Minibinder variants against the copper chaperone PCu(A)C

The target is PCu(A)C from Rheinheimera, or possibly one domain of it, a member of a family of bacterial copper chaperones. Its site combines an exposed, methionine-rich strand with a neighboring surface of nonpolar side chains, histidines and arginines.

Target sequence: MRRFVRITALVAALSASLPSLAAEVGISNATVRQPLPGRSVSAGYFSIHNTSLQAVNLVAATSPWFEKVELHQHSYVDGMMRMEHVDRILVAPNQTVHLQPGGLHLMLFTPKQPLQLDQQVPIELVLENGQKISVAAVVTKIPKQ

Starting binder, 73 residues: MEEILDFLSGRPGFILRYDKDYIIFRITKNKIYISIRKGDEDKDYTMDKNNLTEEEKKILKVIFDFIYPDLEQ

The binder's first strand pairs with the target's strand from Met81 to His85, while its second helix and tail lie near target Arg33, Val41 and Met107. All structures and binding outcomes here are computational predictions, not experimental measurements. Each variant edits the parent sequence, meaning the best binder so far.

The p.Leu71Phe edit changes a tail residue whose backbone hydrogen-bonds to target Arg33. Given this edit, the model would expect greatly diminished binding. No reliable pose emerges, so contacts cannot explain the drop, though the ring may be too bulky here.

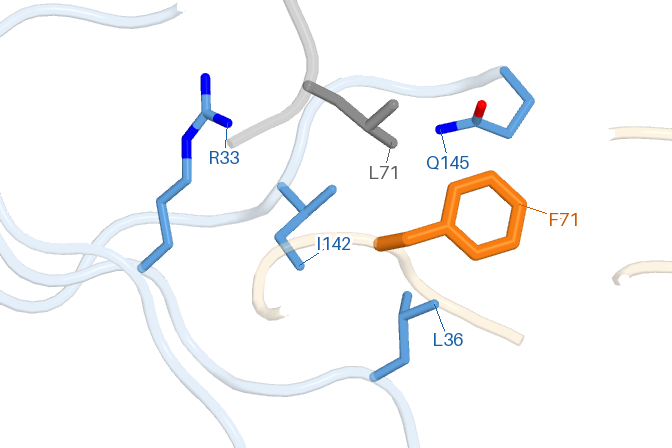
The p.Leu71Phe variant laid onto the parent's pose near target Arg33 and Leu36, with the old side chain gray, the new one orange and target residues blue. Throughout, dashed lines are the polar contacts of just the one model drawn; the discussion ignores those that don't recur across predictions.

Next along the tail, p.Glu72Phe replaces a glutamate resting against target Pro101 and Gly102. The variant is predicted to be less able to bind. The phenylalanine lies against target Pro143 and Gln145 instead, and its backbone bonds to target Arg33. Binder Pro69 loses its hydrogen bond to target Tyr45, suggesting that the rerouted tail disturbs the helix end.

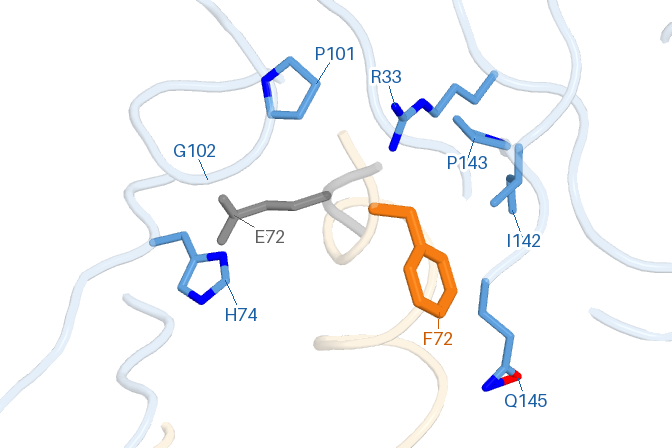
The p.Glu72Phe edit with target Arg33, Pro101, Gly102, Pro143 and Gln145.

In the second helix, p.Ile67Phe alters a residue touching target Met81. Set against the parent sequence, its predicted binding is superior. The ring keeps that contact and reaches target Arg82 and Met83, probably filling space beside the flexible methionines, which pack well against aromatics. This edit is carried forward.

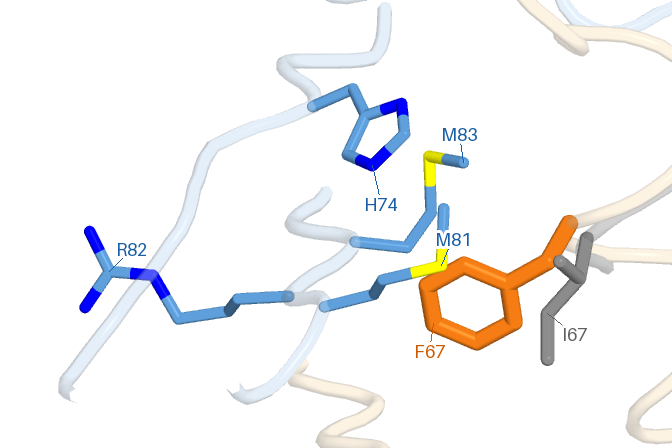
The p.Ile67Phe edit with target His74, Met81, Arg82 and Met83.

The variant p.Pro12Lys/p.Ile15Glu/p.Tyr18Arg/p.Pro69Val spans strand and helix. In the parent, Pro12 touches target Gly79 and Met80, Ile15 target Met80 and Arg82, Tyr18 target His85, and Pro69 target Val41 and Ser42. Think of the set as a predicted upgrade to binding. Lys12 forms a backbone hydrogen bond with target Gly79, Glu15 and Arg18 form salt bridges with target Arg82 and Glu70 respectively, and Val69 adds target Ala43, Met107 and Ile142. Strand pairing, charge matching and nonpolar packing could all contribute. All four edits join the parent sequence.

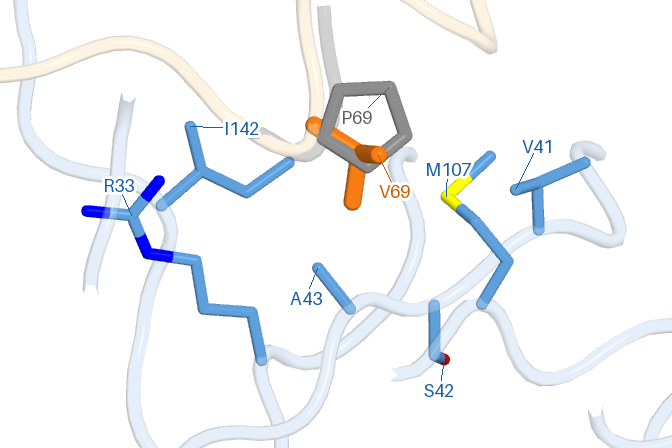
The p.Pro69Val edit with target Val41, Ser42, Ala43, Met107 and Ile142.

With p.Tyr68Lys, the helix gives up a ring lying against target Leu36 and Ile142. The model would expect diminished binding. The lysine touches target Gln145 instead, and binder Phe64 also loses target Leu36. A flexible, charged side chain is probably a poor cover for this nonpolar patch.

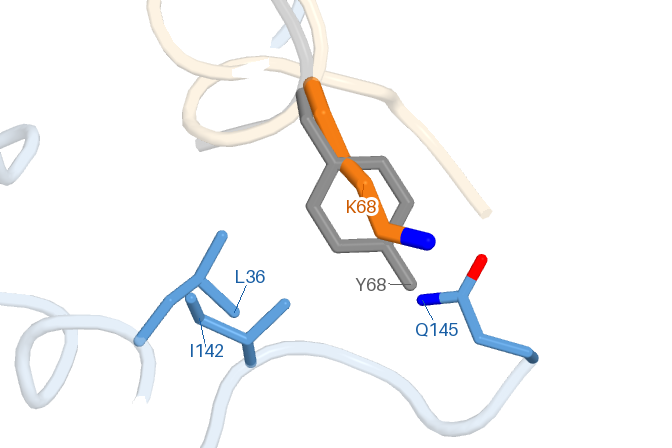
The p.Tyr68Lys edit with target Leu36, Ile142 and Gln145.

In p.Lys12Ala/p.Arg18Tyr/p.Lys61Asn/p.Leu71Trp, the original residues contact, in order, target Gly79, Glu70 and His85, Arg39, and Arg33 and Gln145. The variant is predicted to be far less able to bind, and has no dependable pose. Tyrosine cannot keep the salt bridge at 18, and position 71 again receives a ring, but the effects cannot be separated.

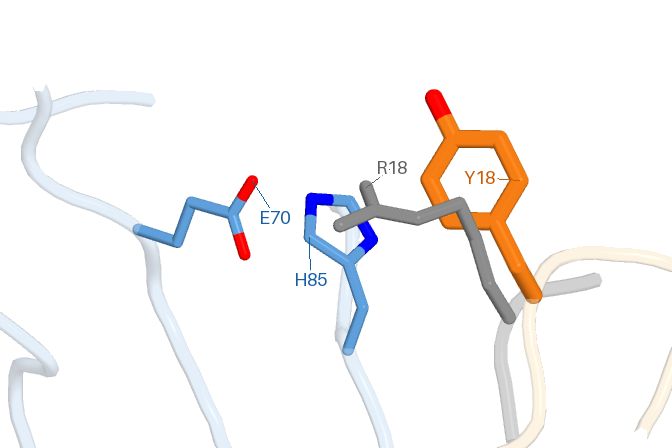
The p.Arg18Tyr edit, laid onto the parent's pose, with target Glu70 and His85.

The p.Gly13Tyr edit adds a side chain where the binder's backbone pairs with target Met81. Compared with the parent, predicted binding is inferior. Tyrosine keeps the pairing and touches target Met80, but binder Lys12 loses its hold on target Gly79. Glycine may permit a backbone shape that the start of this strand needs.

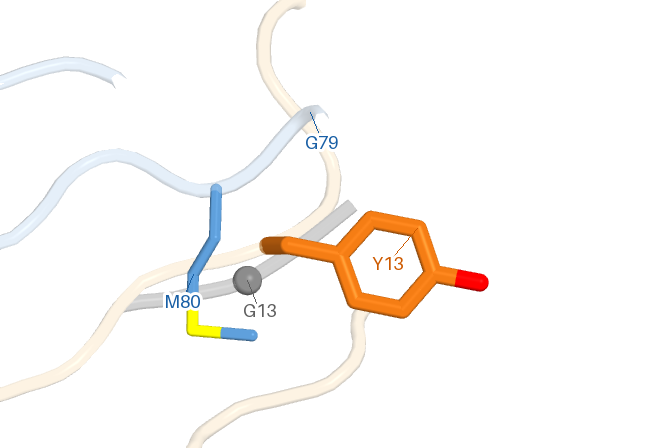
The p.Gly13Tyr edit with target Gly79 and Met80.

Further along the strand, p.Arg17Leu removes a positive charge lying against target Arg82 and Glu84. It counts as a neutral edit for predicted binding, and the parent stays. Leucine touches both residues and keeps the backbone bonds to target Met83 and His85, which probably matter more than the charge.

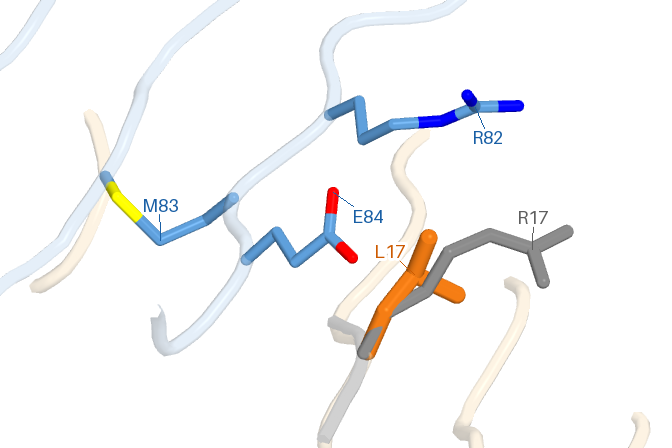
The p.Arg17Leu edit with target Arg82, Met83 and Glu84.

The p.Lys61Ile edit replaces a helix lysine that lies against target Arg39, despite their like charges, and hydrogen-bonds to it through the backbone. The model would expect essentially unaltered binding, so the parent is kept. Isoleucine only grazes that arginine, and the lost contact may be offset by reduced repulsion.

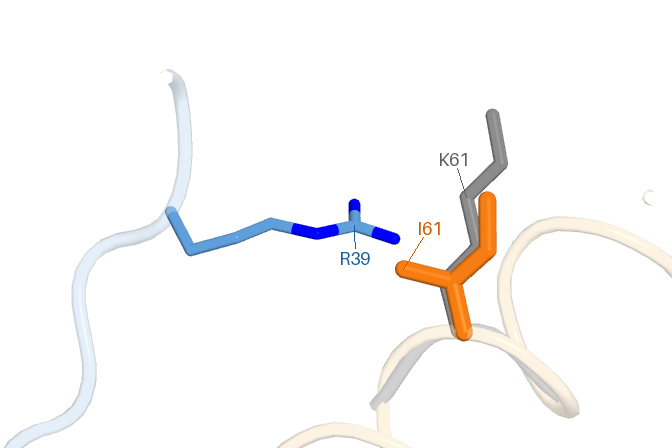
The p.Lys61Ile edit with target Arg39.

The p.Lys61Asn edit replaces the same lysine beside target Arg39 with a short polar residue. This variant is predicted to be much less able to bind. The backbone bond survives, but binder Lys12, Phe64 and Phe67 lose contacts with target Gly79, Leu36 and His74, respectively. Since isoleucine is tolerated, the lost charge is an unlikely cause. Asparagine's weak helix preference may be responsible.

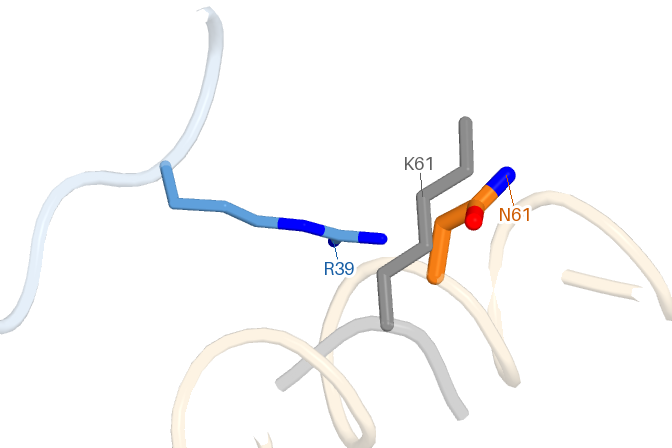
The p.Lys61Asn edit with target Arg39.

In p.Glu15Tyr/p.Tyr68Ile/p.Asp70Arg/p.Gln73Val, Glu15 starts out paired with target Arg82, Tyr68 covers target Leu36 and Ile142, and Gln73 brushes the target's C-terminus. Asp70 hydrogen-bonds to target Tyr45, His74 and Gly102. Against the parent, predicted binding is far inferior. The pose shifts, Tyr15 makes no salt bridge, Ile68 scarcely reaches target Leu36, and Val73 meets target Pro101. Arg70 lies against target Met83 and Met107, giving up most of the aspartate's bonds, a plausible but unisolated cause.

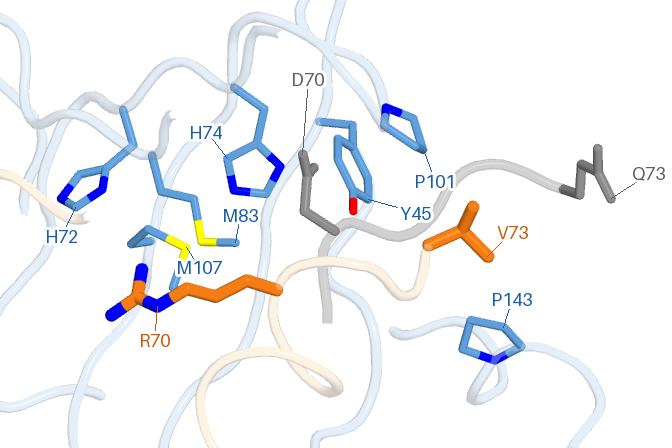
The p.Asp70Arg and p.Gln73Val edits with target Tyr45, His74, Met83, Pro101 and Met107.

The p.Phe66Tyr edit adds a hydroxyl to a helix ring seated against target Met107 and Phe109. Think of it as neutral for predicted binding, leaving the parent in place. Tyrosine keeps both contacts and adds target His72, so the shared ring probably does the work.

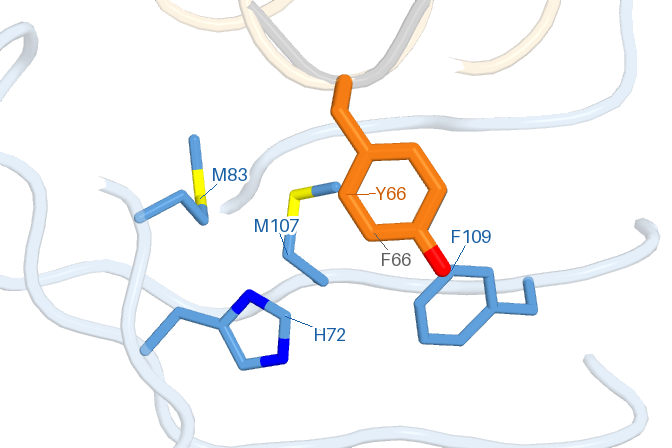
The p.Phe66Tyr edit with target His72, Met107 and Phe109.

The variant p.Arg11Asp/p.Leu16Thr/p.Arg17Tyr/p.Glu72His changes residues touching, in order, target Met81, Met83, Arg82 and Glu84, and Pro101 and Gly102. The model would expect sharply diminished binding, and gives no trustworthy pose. Shorter, polar side chains at 11 and 16 may cover the methionines poorly, but no single edit can be blamed.

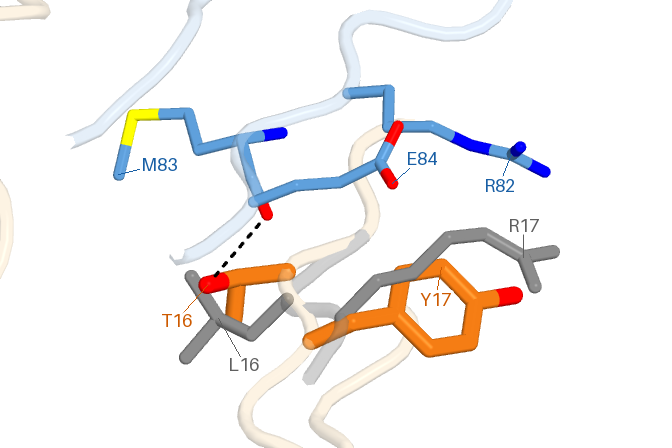
The p.Arg17Tyr and p.Leu16Thr edits with target Arg82, Met83 and Glu84.

In p.Glu15Arg/p.Arg26Trp/p.Asp65Ser/p.Val69Ala, the outgoing Glu15 and Asp65 form salt bridges with target Arg82 and Arg39, Arg26 skims target Met80, and Val69 sits among target Val41, Ala43, Met107 and Ile142. The variant is predicted to be far less able to bind. Both bridges disappear, Arg15 faces a like charge, and Trp26 remains peripheral. Ala69 retains only target Val41 and Ser42 as packing partners. Poorer charge matching and thinner packing probably combine.

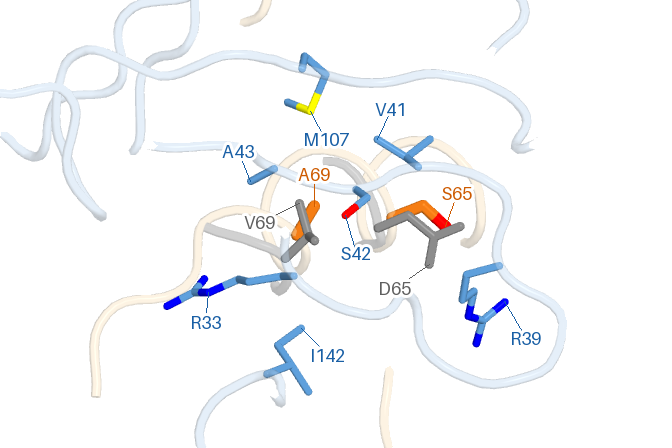
The p.Val69Ala and p.Asp65Ser edits with target Arg39, Val41, Ala43, Met107 and Ile142.

The p.Glu15Gln edit neutralizes the glutamate that touches target Met80 and pairs with target Arg82. Its predicted binding is indistinguishable from that of the parent, which is retained. Glutamine keeps the packing and backbone bonds without the salt bridge, suggesting that the bridge adds little.

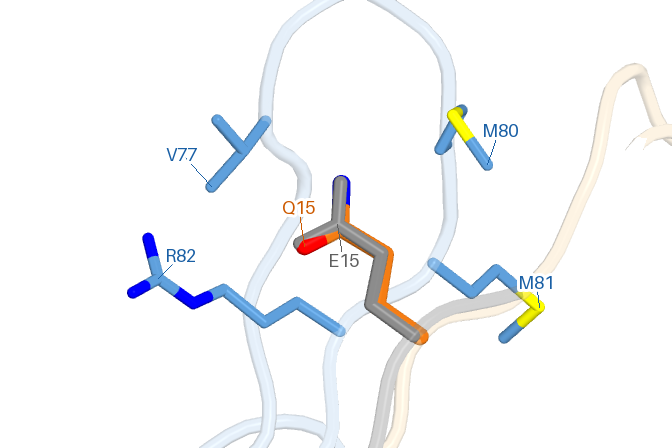
The p.Glu15Gln edit with target Met80, Met81 and Arg82.

The variant p.Glu15Lys/p.Phe66Ile/p.Phe67Leu/p.Leu71Ile alters the partner of target Arg82, the ring on target Met107 and Phe109, the ring on target His74 and Met81 to Met83, and the residue beside target Arg33 and Gln145. Think of it as a large predicted downgrade to binding. Lys15 brings like charge near target Arg82, Ile66 touches only target Met83, Leu67 only target Met81, and Ile71 keeps just its backbone bond. Losing both rings probably matters, although the edits are not separated.

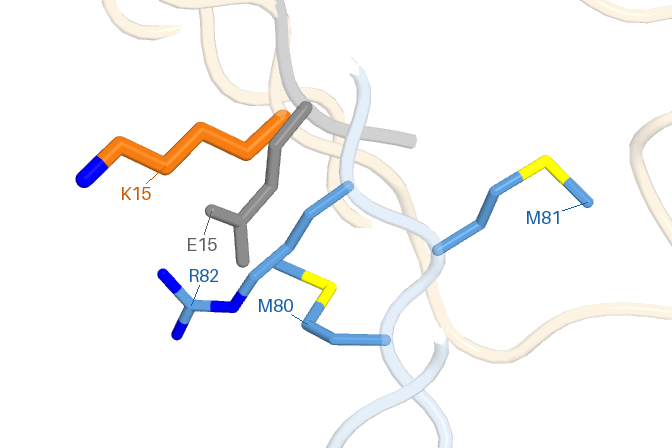
The p.Glu15Lys edit with target Met80, Met81 and Arg82.

At the strand's end, p.Arg18Leu replaces an arginine that forms a salt bridge with target Glu70 and a hydrogen bond with target His85. The model would expect diminished binding. Leucine still touches the histidine but makes neither polar interaction, which suggests that these bonds are useful.

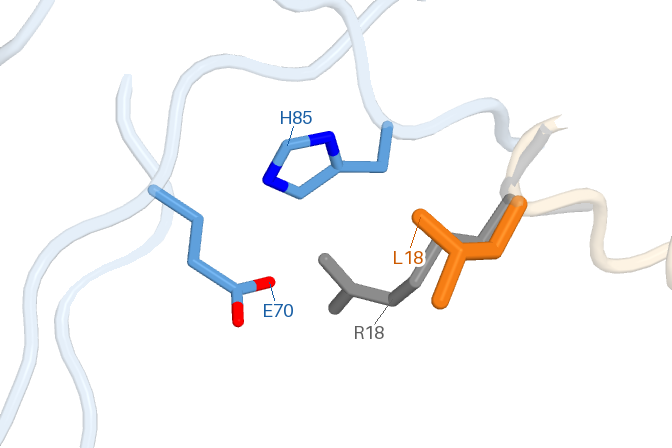
The p.Arg18Leu edit with target Glu70 and His85.

The p.Arg17Lys edit keeps the positive charge beside target Arg82 and Glu84. The variant is predicted to be about as able to bind, and is not adopted. Lysine leaves target Arg82 but retains target Glu84 and the backbone bonds. As with leucine, strand pairing seems to matter more than the side chain.

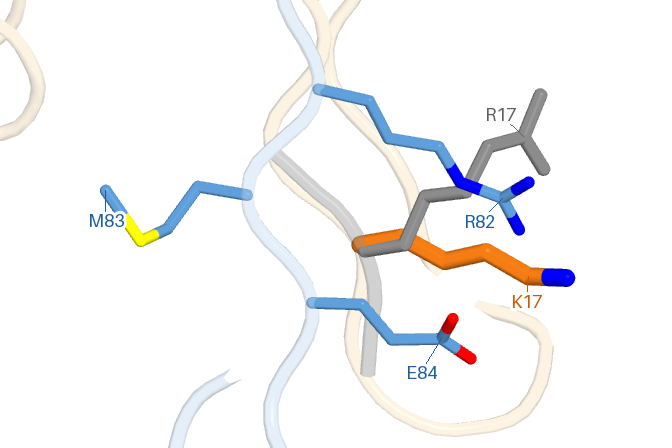
The p.Arg17Lys edit with target Arg82, Met83 and Glu84.

The best design overall is p.Pro12Lys/p.Ile15Glu/p.Tyr18Arg/p.Ile67Phe/p.Pro69Val. Its modeled interface is confident, and it is predicted to bind far better than the starting binder.

Final sequence: MEEILDFLSGRKGFELRRDKDYIIFRITKNKIYISIRKGDEDKDYTMDKNNLTEEEKKILKVIFDFFYVDLEQ

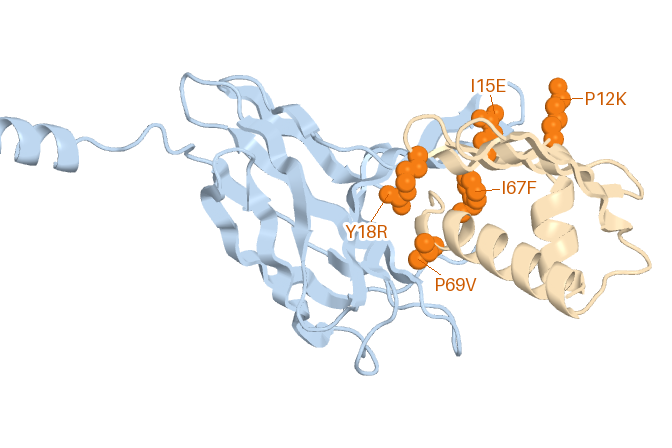
The final complex, with the target pale blue, the binder pale orange and side chains that differ from the start as orange spheres.

The predictions favor a binder whose strand pairs with the target's backbone from Gly79 to His85. They prefer glycine at binder position 13, and arginine at 18 to meet target Glu70 and His85. Position 15 accepts glutamate or glutamine, and 17 accepts arginine, lysine or leucine.

On the helix, they favor phenylalanine at 67 against the target's methionine-rich strand, phenylalanine or tyrosine at 66 against target Met107 and Phe109, and tyrosine at 68 over target Leu36 and Ile142. Valine at 69 and aspartates at 65 and 70 appear well matched, though they are changed only alongside other edits.

The predictions disfavor phenylalanine at binder positions 71 and 72, tyrosine at 13, leucine at 18, lysine at 68 and asparagine at 61. A positive charge at 15, facing target Arg82, also looks unfavorable, with evidence only from combined edits.